The target is a bacterial protein containing a polymerase beta nucleotidyltransferase domain. Its sequence is: MPFGLSETTVRTIHTIFQQHPAIDQVIIYGSRAKGNYKQGSDIDLTLIGDALTHDDLLQIMHEINESSIPYLVDLSIFHDISDPAVREHIQRRGCVFYQKIT

The binder is an antibody Fv with a heavy chain (HC) and a light chain (LC), and it starts as: VH: EVTLKESGPALVKPTQTLTLTCTFSGFSRSPSSVQIGWIRQPPGKALEWLANILSKDFEVYNPSLKNRLTISKDTSKNQVVLTMTNMDPVDTATYYCARITQRGFDVWGQGTMVTVSS VL: DIQMTQSPSSLSASVGDRVTITCLASEDISYALAWYQQKPGKAPKLLIYAASSLESGVPSRFSGSGSGTDYTLTISSLQPEDFATYYCQQLGLVEFTFGGGTKVEIK

Folding the sequences together gives this model.
Amino acid sequence: MPFGLSETTVRTIHTIFQQHPAIDQVIIYGSRAKGNYKQGSDIDLTLIGDALTHDDLLQIMHEINESSIPYLVDLSIFHDISDPAVREHIQRRGCVFYQKIT
Amino acid sequence: EVTLKESGPALVKPTQTLTLTCTFSGFSRSPSSVQIGWIRQPPGKALEWLANILSKDFEVYNPSLKNRLTISKDTSKNQVVLTMTNMDPVDTATYYCARITQRGFDVWGQGTMVTVSS
Amino acid sequence: DIQMTQSPSSLSASVGDRVTITCLASEDISYALAWYQQKPGKAPKLLIYAASSLESGVPSRFSGSGSGTDYTLTISSLQPEDFATYYCQQLGLVEFTFGGGTKVEIK
Repeated sequence: MPFGLSETTVRTIHTIFQQHPAIDQVIIYGSRAKGNYKQGSDIDLTLIGDALTHDDLLQIMHEINESSIPYLVDLSIFHDISDPAVREHIQRRGCVFYQKIT
Repeated sequence: EVTLKESGPALVKPTQTLTLTCTFSGFSRSPSSVQIGWIRQPPGKALEWLANILSKDFEVYNPSLKNRLTISKDTSKNQVVLTMTNMDPVDTATYYCARITQRGFDVWGQGTMVTVSS
Repeated sequence: DIQMTQSPSSLSASVGDRVTITCLASEDISYALAWYQQKPGKAPKLLIYAASSLESGVPSRFSGSGSGTDYTLTISSLQPEDFATYYCQQLGLVEFTFGGGTKVEIK
């Protein structure tokens, strides 16, 4: 189970991402990427894509919140993250969660 | 369909800066979405990953070479550029660019041989 | 960063032999592992992704297995065109890392 998430949970989230062509990649970070998560830990995700907008973020967050997954998802766009420590953590310890199909 | 080609100097003197360009074509998607990595291979030695660029703001570098490497993407020219400072004879290698997908490096350029000698 | 230890560094085998190459990651990479084949003077070629999935056009004699930190490439019946150097690579982090390679030579 990658990142401690069921195949169904991963597929549900991936299906949402597939509907948004501005997403090039999604990186998982935080405890689930490190492997020190607890069963109820948040899913920390950041979106990669030069064409992503704040409206994209809001729409994706809405679709995730309307889904059946039993987790809180902390979602951001990487180029909007201002905290250098968070950016560095993602760039050094982030894992690929979703890749746009080519 | 998808092709990559490395270009740059074949000969570099020690201490000089190497600039390599990866030109990509045959993509059905926006050039801004193309993700590229650089890998080198000294003659007779193992592959060594250098850097990835996932977006203009998301560059990832080999920690042992981080101080010497800069990677950038120019989507208007369908190019990714790698710059490596302070070249030394031990940096003599074939340099490859490759496309990044969820599967890994699925398309590779032919490679370009760079010799560093005094 | 994740270190990849590949073994053996070289091996000699005959056509028809079963060949096994191992790759150890310093951290759990959860199947995020690729295998590449490289022939002299050529760029590497992707063989296997996601630890066990064959890339299109790769013969079924190649297989990948493993989990966690321990991964294996197997060639069930070695063919003349399989004499090459093989590399593993982790994709568990956005920092990619290759193993040291395994040169498969004709006995």

The target's site spans strand residues such as Q25, I27, I48, C95 and Q99, helical residues F78, H79 and I90 to R93, and loop residues including D50 and G94. Numbering is sequential along each chain, and residues without HC or LC belong to the target.

All structures and binding outcomes here are computed predictions, not measurements. Each candidate is made from, and compared with, the best design so far, called the template.

The first candidate, HC F58->V, replaces an aromatic ring nestled among I27, I48, F78, I90 and Q91. Here's the takeaway: predicted binding deteriorates sharply, and the starting design remains the template. No reliable pose emerges, but valine is probably too small to fill this largely hydrophobic pocket.

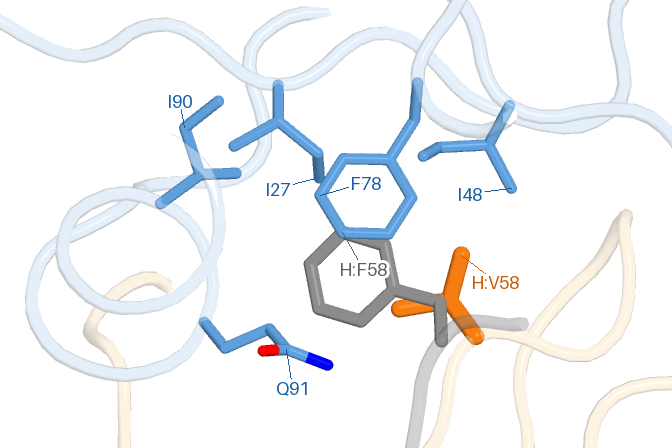
HC F58->V is overlaid on the earlier pose, with the old side chain gray, the new one orange, and target I27, I48, F78, I90 and Q91 blue. In every panel, a dashed line is a polar contact in that particular model; only those that persist from model to model count as bonds in the text.

LC G92->L changes a glycine that only grazes G94 and C95. When introduced into this binder, it improves predicted binding, and the candidate becomes the template. The leucine rests against F3 and C95, and its backbone hydrogen-bonds to that of V96, although HC Q35 loses its bond to Q25. Added nonpolar contact and strand-like pairing likely outweigh that loss.

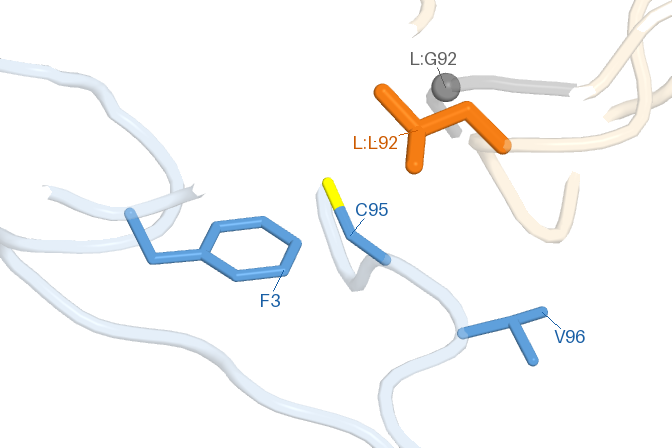
LC G92->L is shown with target F3, C95 and V96.

The next candidate combines LC S30->V and LC V94->S. LC S30 brushes P2, while LC V94 lies against I27 and G94 and shares a backbone hydrogen bond with the latter. Seemingly, this variant's modelled affinity is far lower than the template's, so neither replacement stays. Its pose is uncertain. Polar serine may suit the surface around I27 poorly, but the two effects cannot be separated.

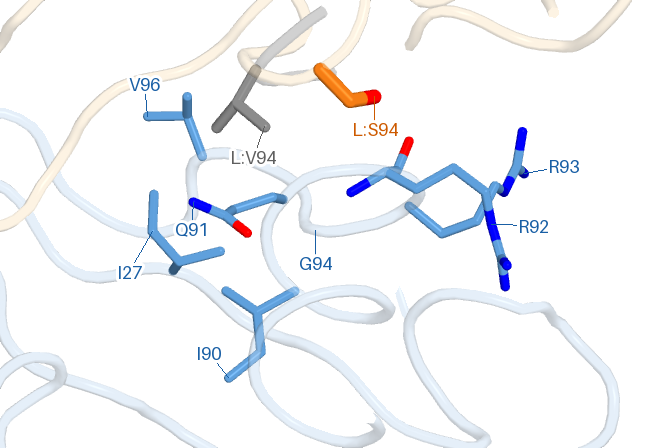
LC V94->S is overlaid on the earlier pose near target I27, Q91 and G94.

HC F58->D alters the ring beside I27, I48 and F78, and comes with LC E27->G, at a position lacking steady contact in the template. The takeaway for this pair: computed binding deteriorates greatly, and both are dropped. The complex cannot be placed with confidence. Burying a charge among hydrophobic residues is a plausible cost, though the LC replacement may contribute.

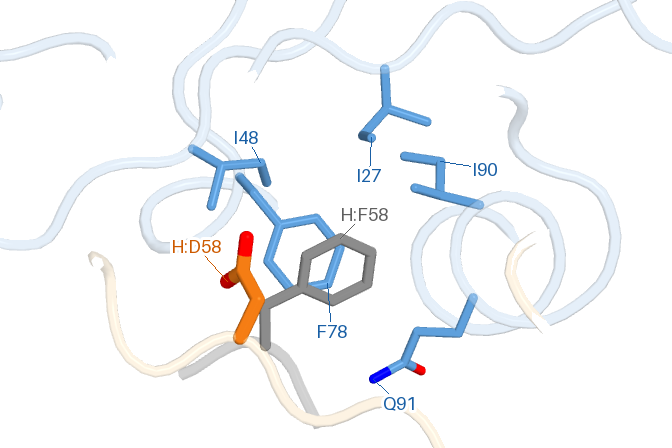
HC F58->D is overlaid on the earlier pose among target I27, I48, F78 and I90.

HC K56->T replaces a lysine whose backbone hydrogen-bonds to D50. In this binder, it severely impairs predicted binding, and the template stands. No dependable structure shows why. Since the bond comes from the backbone, branched threonine might act by altering the loop's shape.

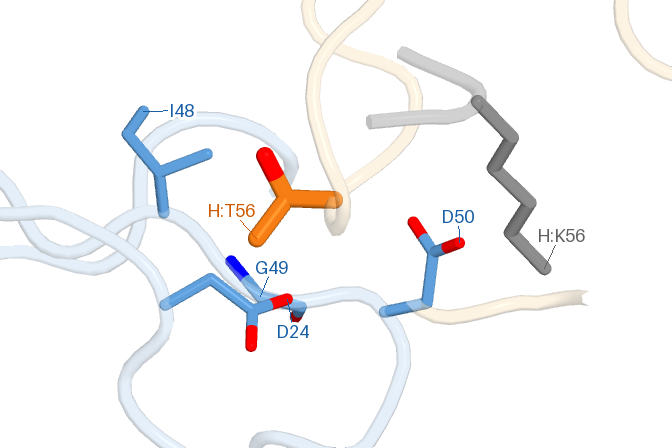
HC K56->T is overlaid on the earlier pose beside target D24, I48, G49 and D50.

LC E55->Q neutralizes a glutamate with no lasting target contact. The variant's expected affinity appears about the same as the template's, and it is not kept. Glutamine also makes no steady contact, which probably explains the tolerance. Elsewhere, LC E95 gains a salt bridge with R92, without evident benefit.

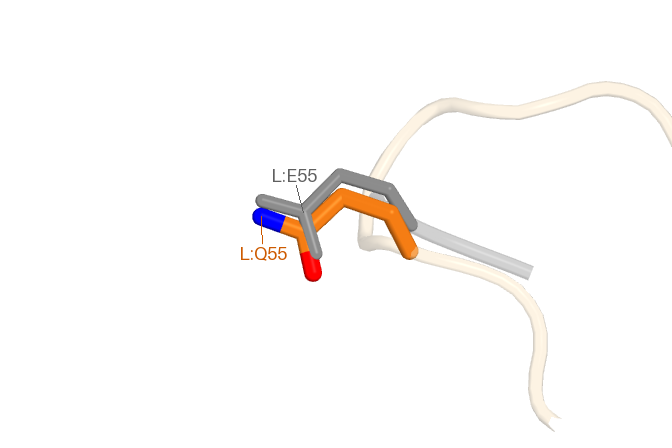
LC E55->Q is shown with no target residue close enough to draw.

LC V94->N changes only the valine that meets I27 and pairs with the G94 backbone. Here's the takeaway: modelled binding deteriorates steeply, so valine stays. There is no trustworthy pose to inspect. Asparagine is polar and less inclined to an extended backbone, so it may weaken both packing and pairing.

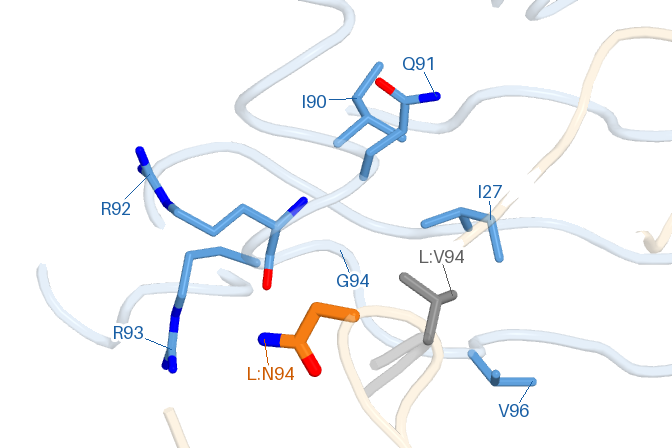
LC V94->N is overlaid on the earlier pose near target I27, G94 and V96.

HC F58->I puts an aliphatic side chain in place of the ring contacting I27, I48, F78, I90 and Q91. Introduced into the template, it greatly impairs predicted binding and is discarded. As with valine here, no convincing pose results. Hydrophobicity alone seems insufficient, and the pocket probably needs phenylalanine's size and flat shape.

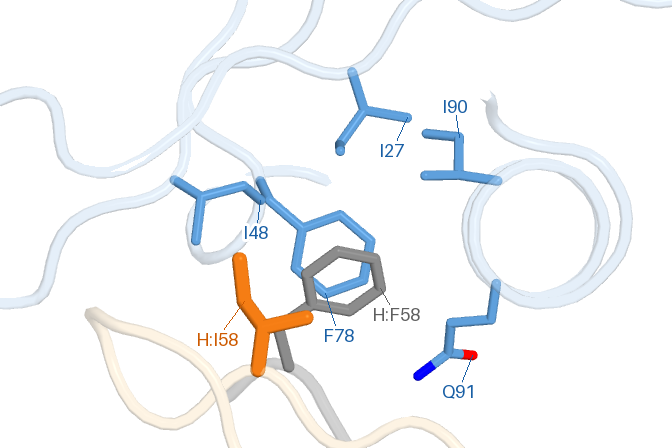
HC F58->I is overlaid on the earlier pose among target I27, I48, F78 and I90.

HC V60->T replaces a valine that just reaches Q91. Computed affinity seems essentially level with that of the template, which is retained. Threonine settles against Q91, HC Q35 regains its bond to Q25, and R92 gains packing from HC P63 and a salt bridge from LC E95. However, LC V94 loses contact with I27. The similar shapes of valine and threonine may make this an even exchange.

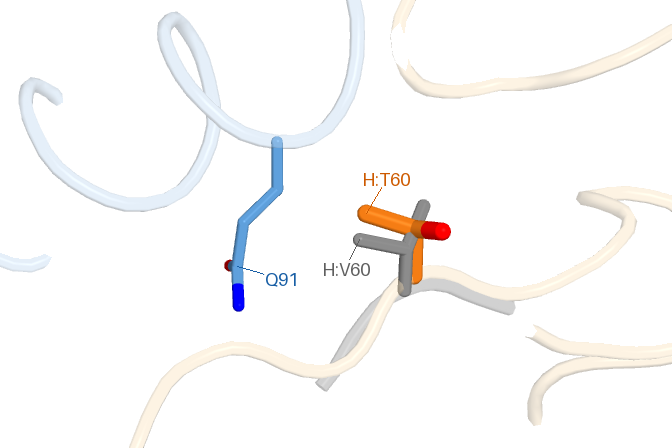
HC V60->T is shown beside target Q91.

LC V94->P changes both side chain and backbone where valine meets I27 and G94. The takeaway for proline: predicted binding deteriorates badly, and the candidate is set aside. Its pose is unreliable, but proline restricts the backbone and lacks an amide hydrogen, either of which could disrupt pairing with G94.

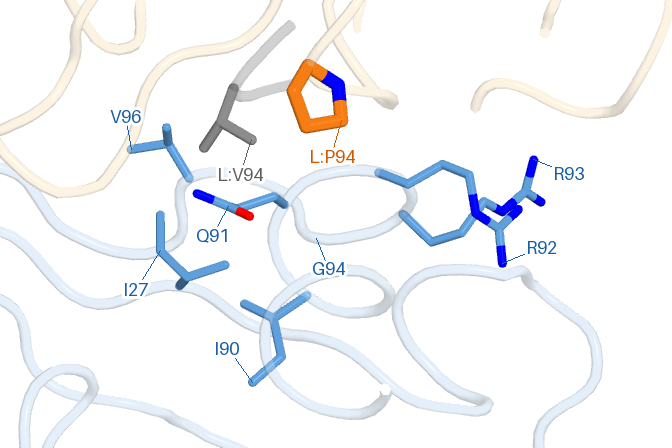
LC V94->P is shown with target I27, I90 to G94, and V96.

LC E95->S shortens a glutamate in glancing contact with Q91 and R92. When introduced, it improves modelled binding, giving a new template. Serine makes no steady contact in this structure, so the contacts do not explain the gain.

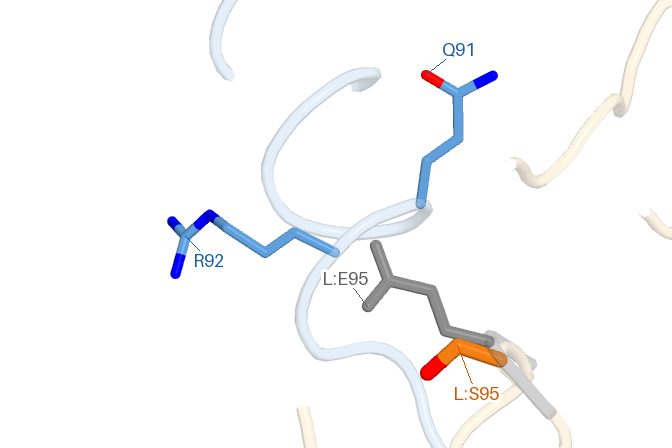
LC E95->S is shown beside target Q91 and R92.

HC Q35->A removes an amide that hydrogen-bonds to Q99. This variant's predicted affinity is apparently lower than the template's, so glutamine remains. Alanine merely skims Q25. HC S33 trades its hydrogen bond to D24 for packing, HC K73 loses a salt bridge with D50, and LC L92 leaves F3. Glutamine's polar reach may help seat the wider interface.

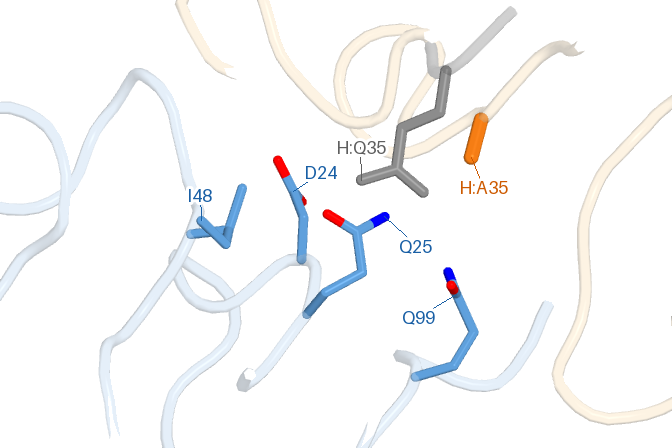
HC Q35->A is shown with target D24, Q25, I48 and Q99.

HC R29->L and HC K56->P come together. The arginine has no steady target contact, while the lysine leans on D50 and bonds to it through the backbone. In this binder, the pair improves computed binding, and both enter the template. The leucine makes no lasting contact, and the proline grazes D24. HC L54 gains a backbone hydrogen bond to Q25, LC V94 meets C95, and LC S95 meets R92. Meanwhile, HC S33 loses its bond to D24, and HC D57 loses contacts with H79 and R87. Proline might favor a loop shape that threonine does not, but neither replacement can be credited alone.

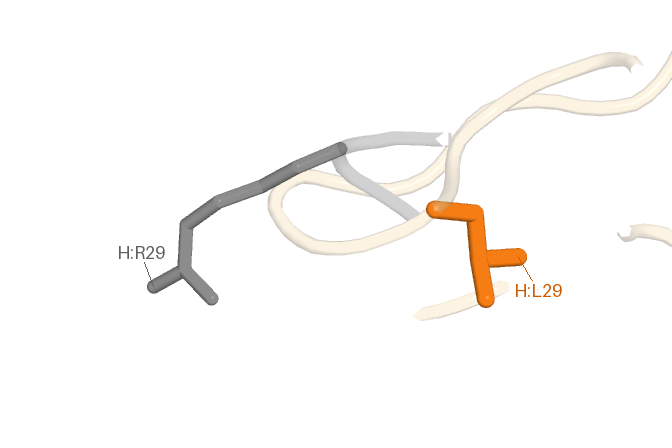
HC R29->L is shown with the old binder overlaid on the new pose and no target residue within drawing range.

HC F105->L trims a phenylalanine that has no persistent contact with the target. Here's the takeaway: predicted binding improves, and the replacement is carried forward. Leucine also stays off the target, but HC D57 no longer sits in close like-charge contact with D50. An indirect easing of that repulsion could account for the gain.

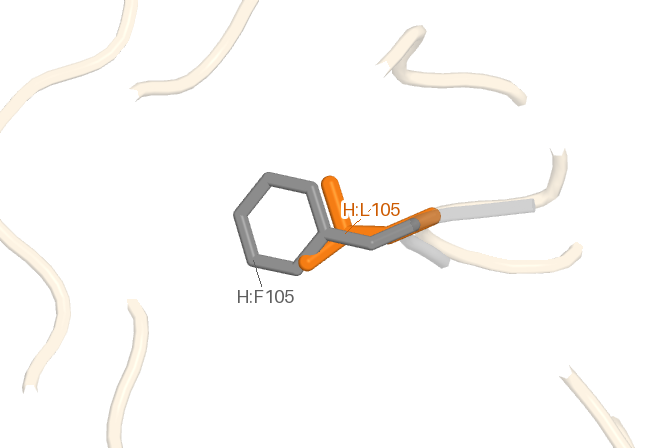
HC F105->L is shown with no target residue near enough to draw.

HC E59->I replaces a glutamate whose backbone hydrogen-bonds to Q91. Placed in this binder, it has little effect on expected binding and is not adopted. Isoleucine keeps the bond, and HC L29 gains contact with T102. The backbone probably matters more than the side chain here.

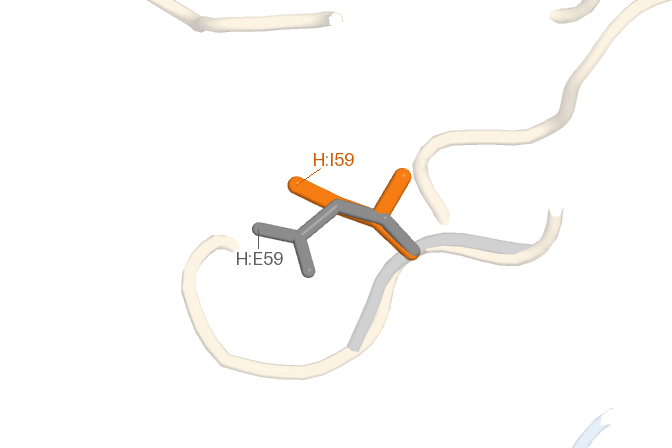
HC E59->I is shown with no target residue within drawing range.

HC D57->N neutralizes an aspartate lying against D50 and H79. Seemingly, modelled affinity is about the same, and the template is unchanged. Asparagine hydrogen-bonds to D50 in place of the earlier packing, perhaps exchanging interactions of similar worth.

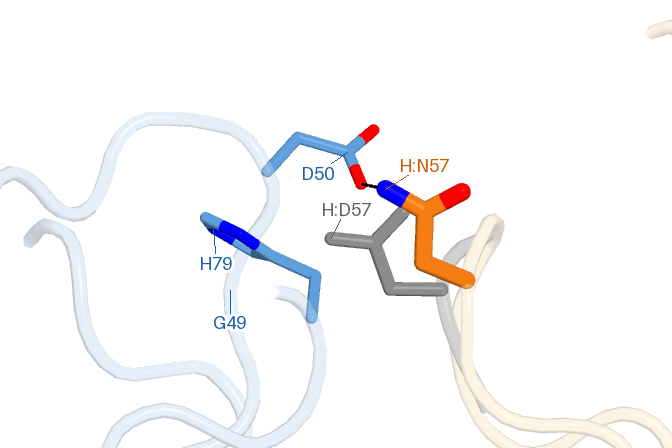
HC D57->N is shown with target G49, D50 and H79.

The best design overall carries HC R29->L, HC K56->P, HC F105->L, LC G92->L and LC E95->S. It is predicted to bind far better than the starting design, with a confidently modelled interface. Its sequence is: VH: EVTLKESGPALVKPTQTLTLTCTFSGFSLSPSSVQIGWIRQPPGKALEWLANILSPDFEVYNPSLKNRLTISKDTSKNQVVLTMTNMDPVDTATYYCARITQRGLDVWGQGTMVTVSS VL: DIQMTQSPSSLSASVGDRVTITCLASEDISYALAWYQQKPGKAPKLLIYAASSLESGVPSRFSGSGSGTDYTLTISSLQPEDFATYYCQQLLLVSFTFGGGTKVEIK

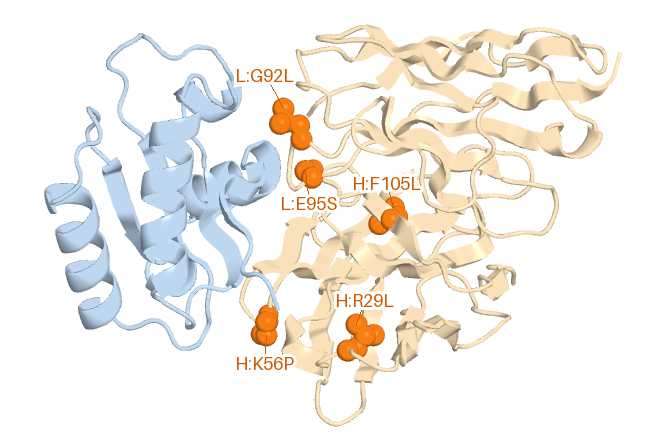
The whole final complex shows the target in pale blue, the binder in pale orange, and side chains that differ from the start as orange spheres.

For this target, the predictions favor two hydrophobic anchors. One is phenylalanine at HC 58, filling the pocket of I27, I48, F78 and I90. The other is valine at LC 94, paired with the G94 backbone and supported by leucine at LC 92 against C95. Around them, the modelled interface uses glutamine at HC 35 to reach Q99, backbone bonds from HC L54 to Q25 and HC E59 to Q91, and salt bridges from LC D1 to R92 and LC E27 to R93.

For less certain reasons, the predictions also favor serine at LC 95, leucine at HC 105, and HC L29 together with HC P56. They argue against smaller or charged residues at HC 58, polar residues or proline at LC 94, threonine at HC 56, and alanine at HC 35.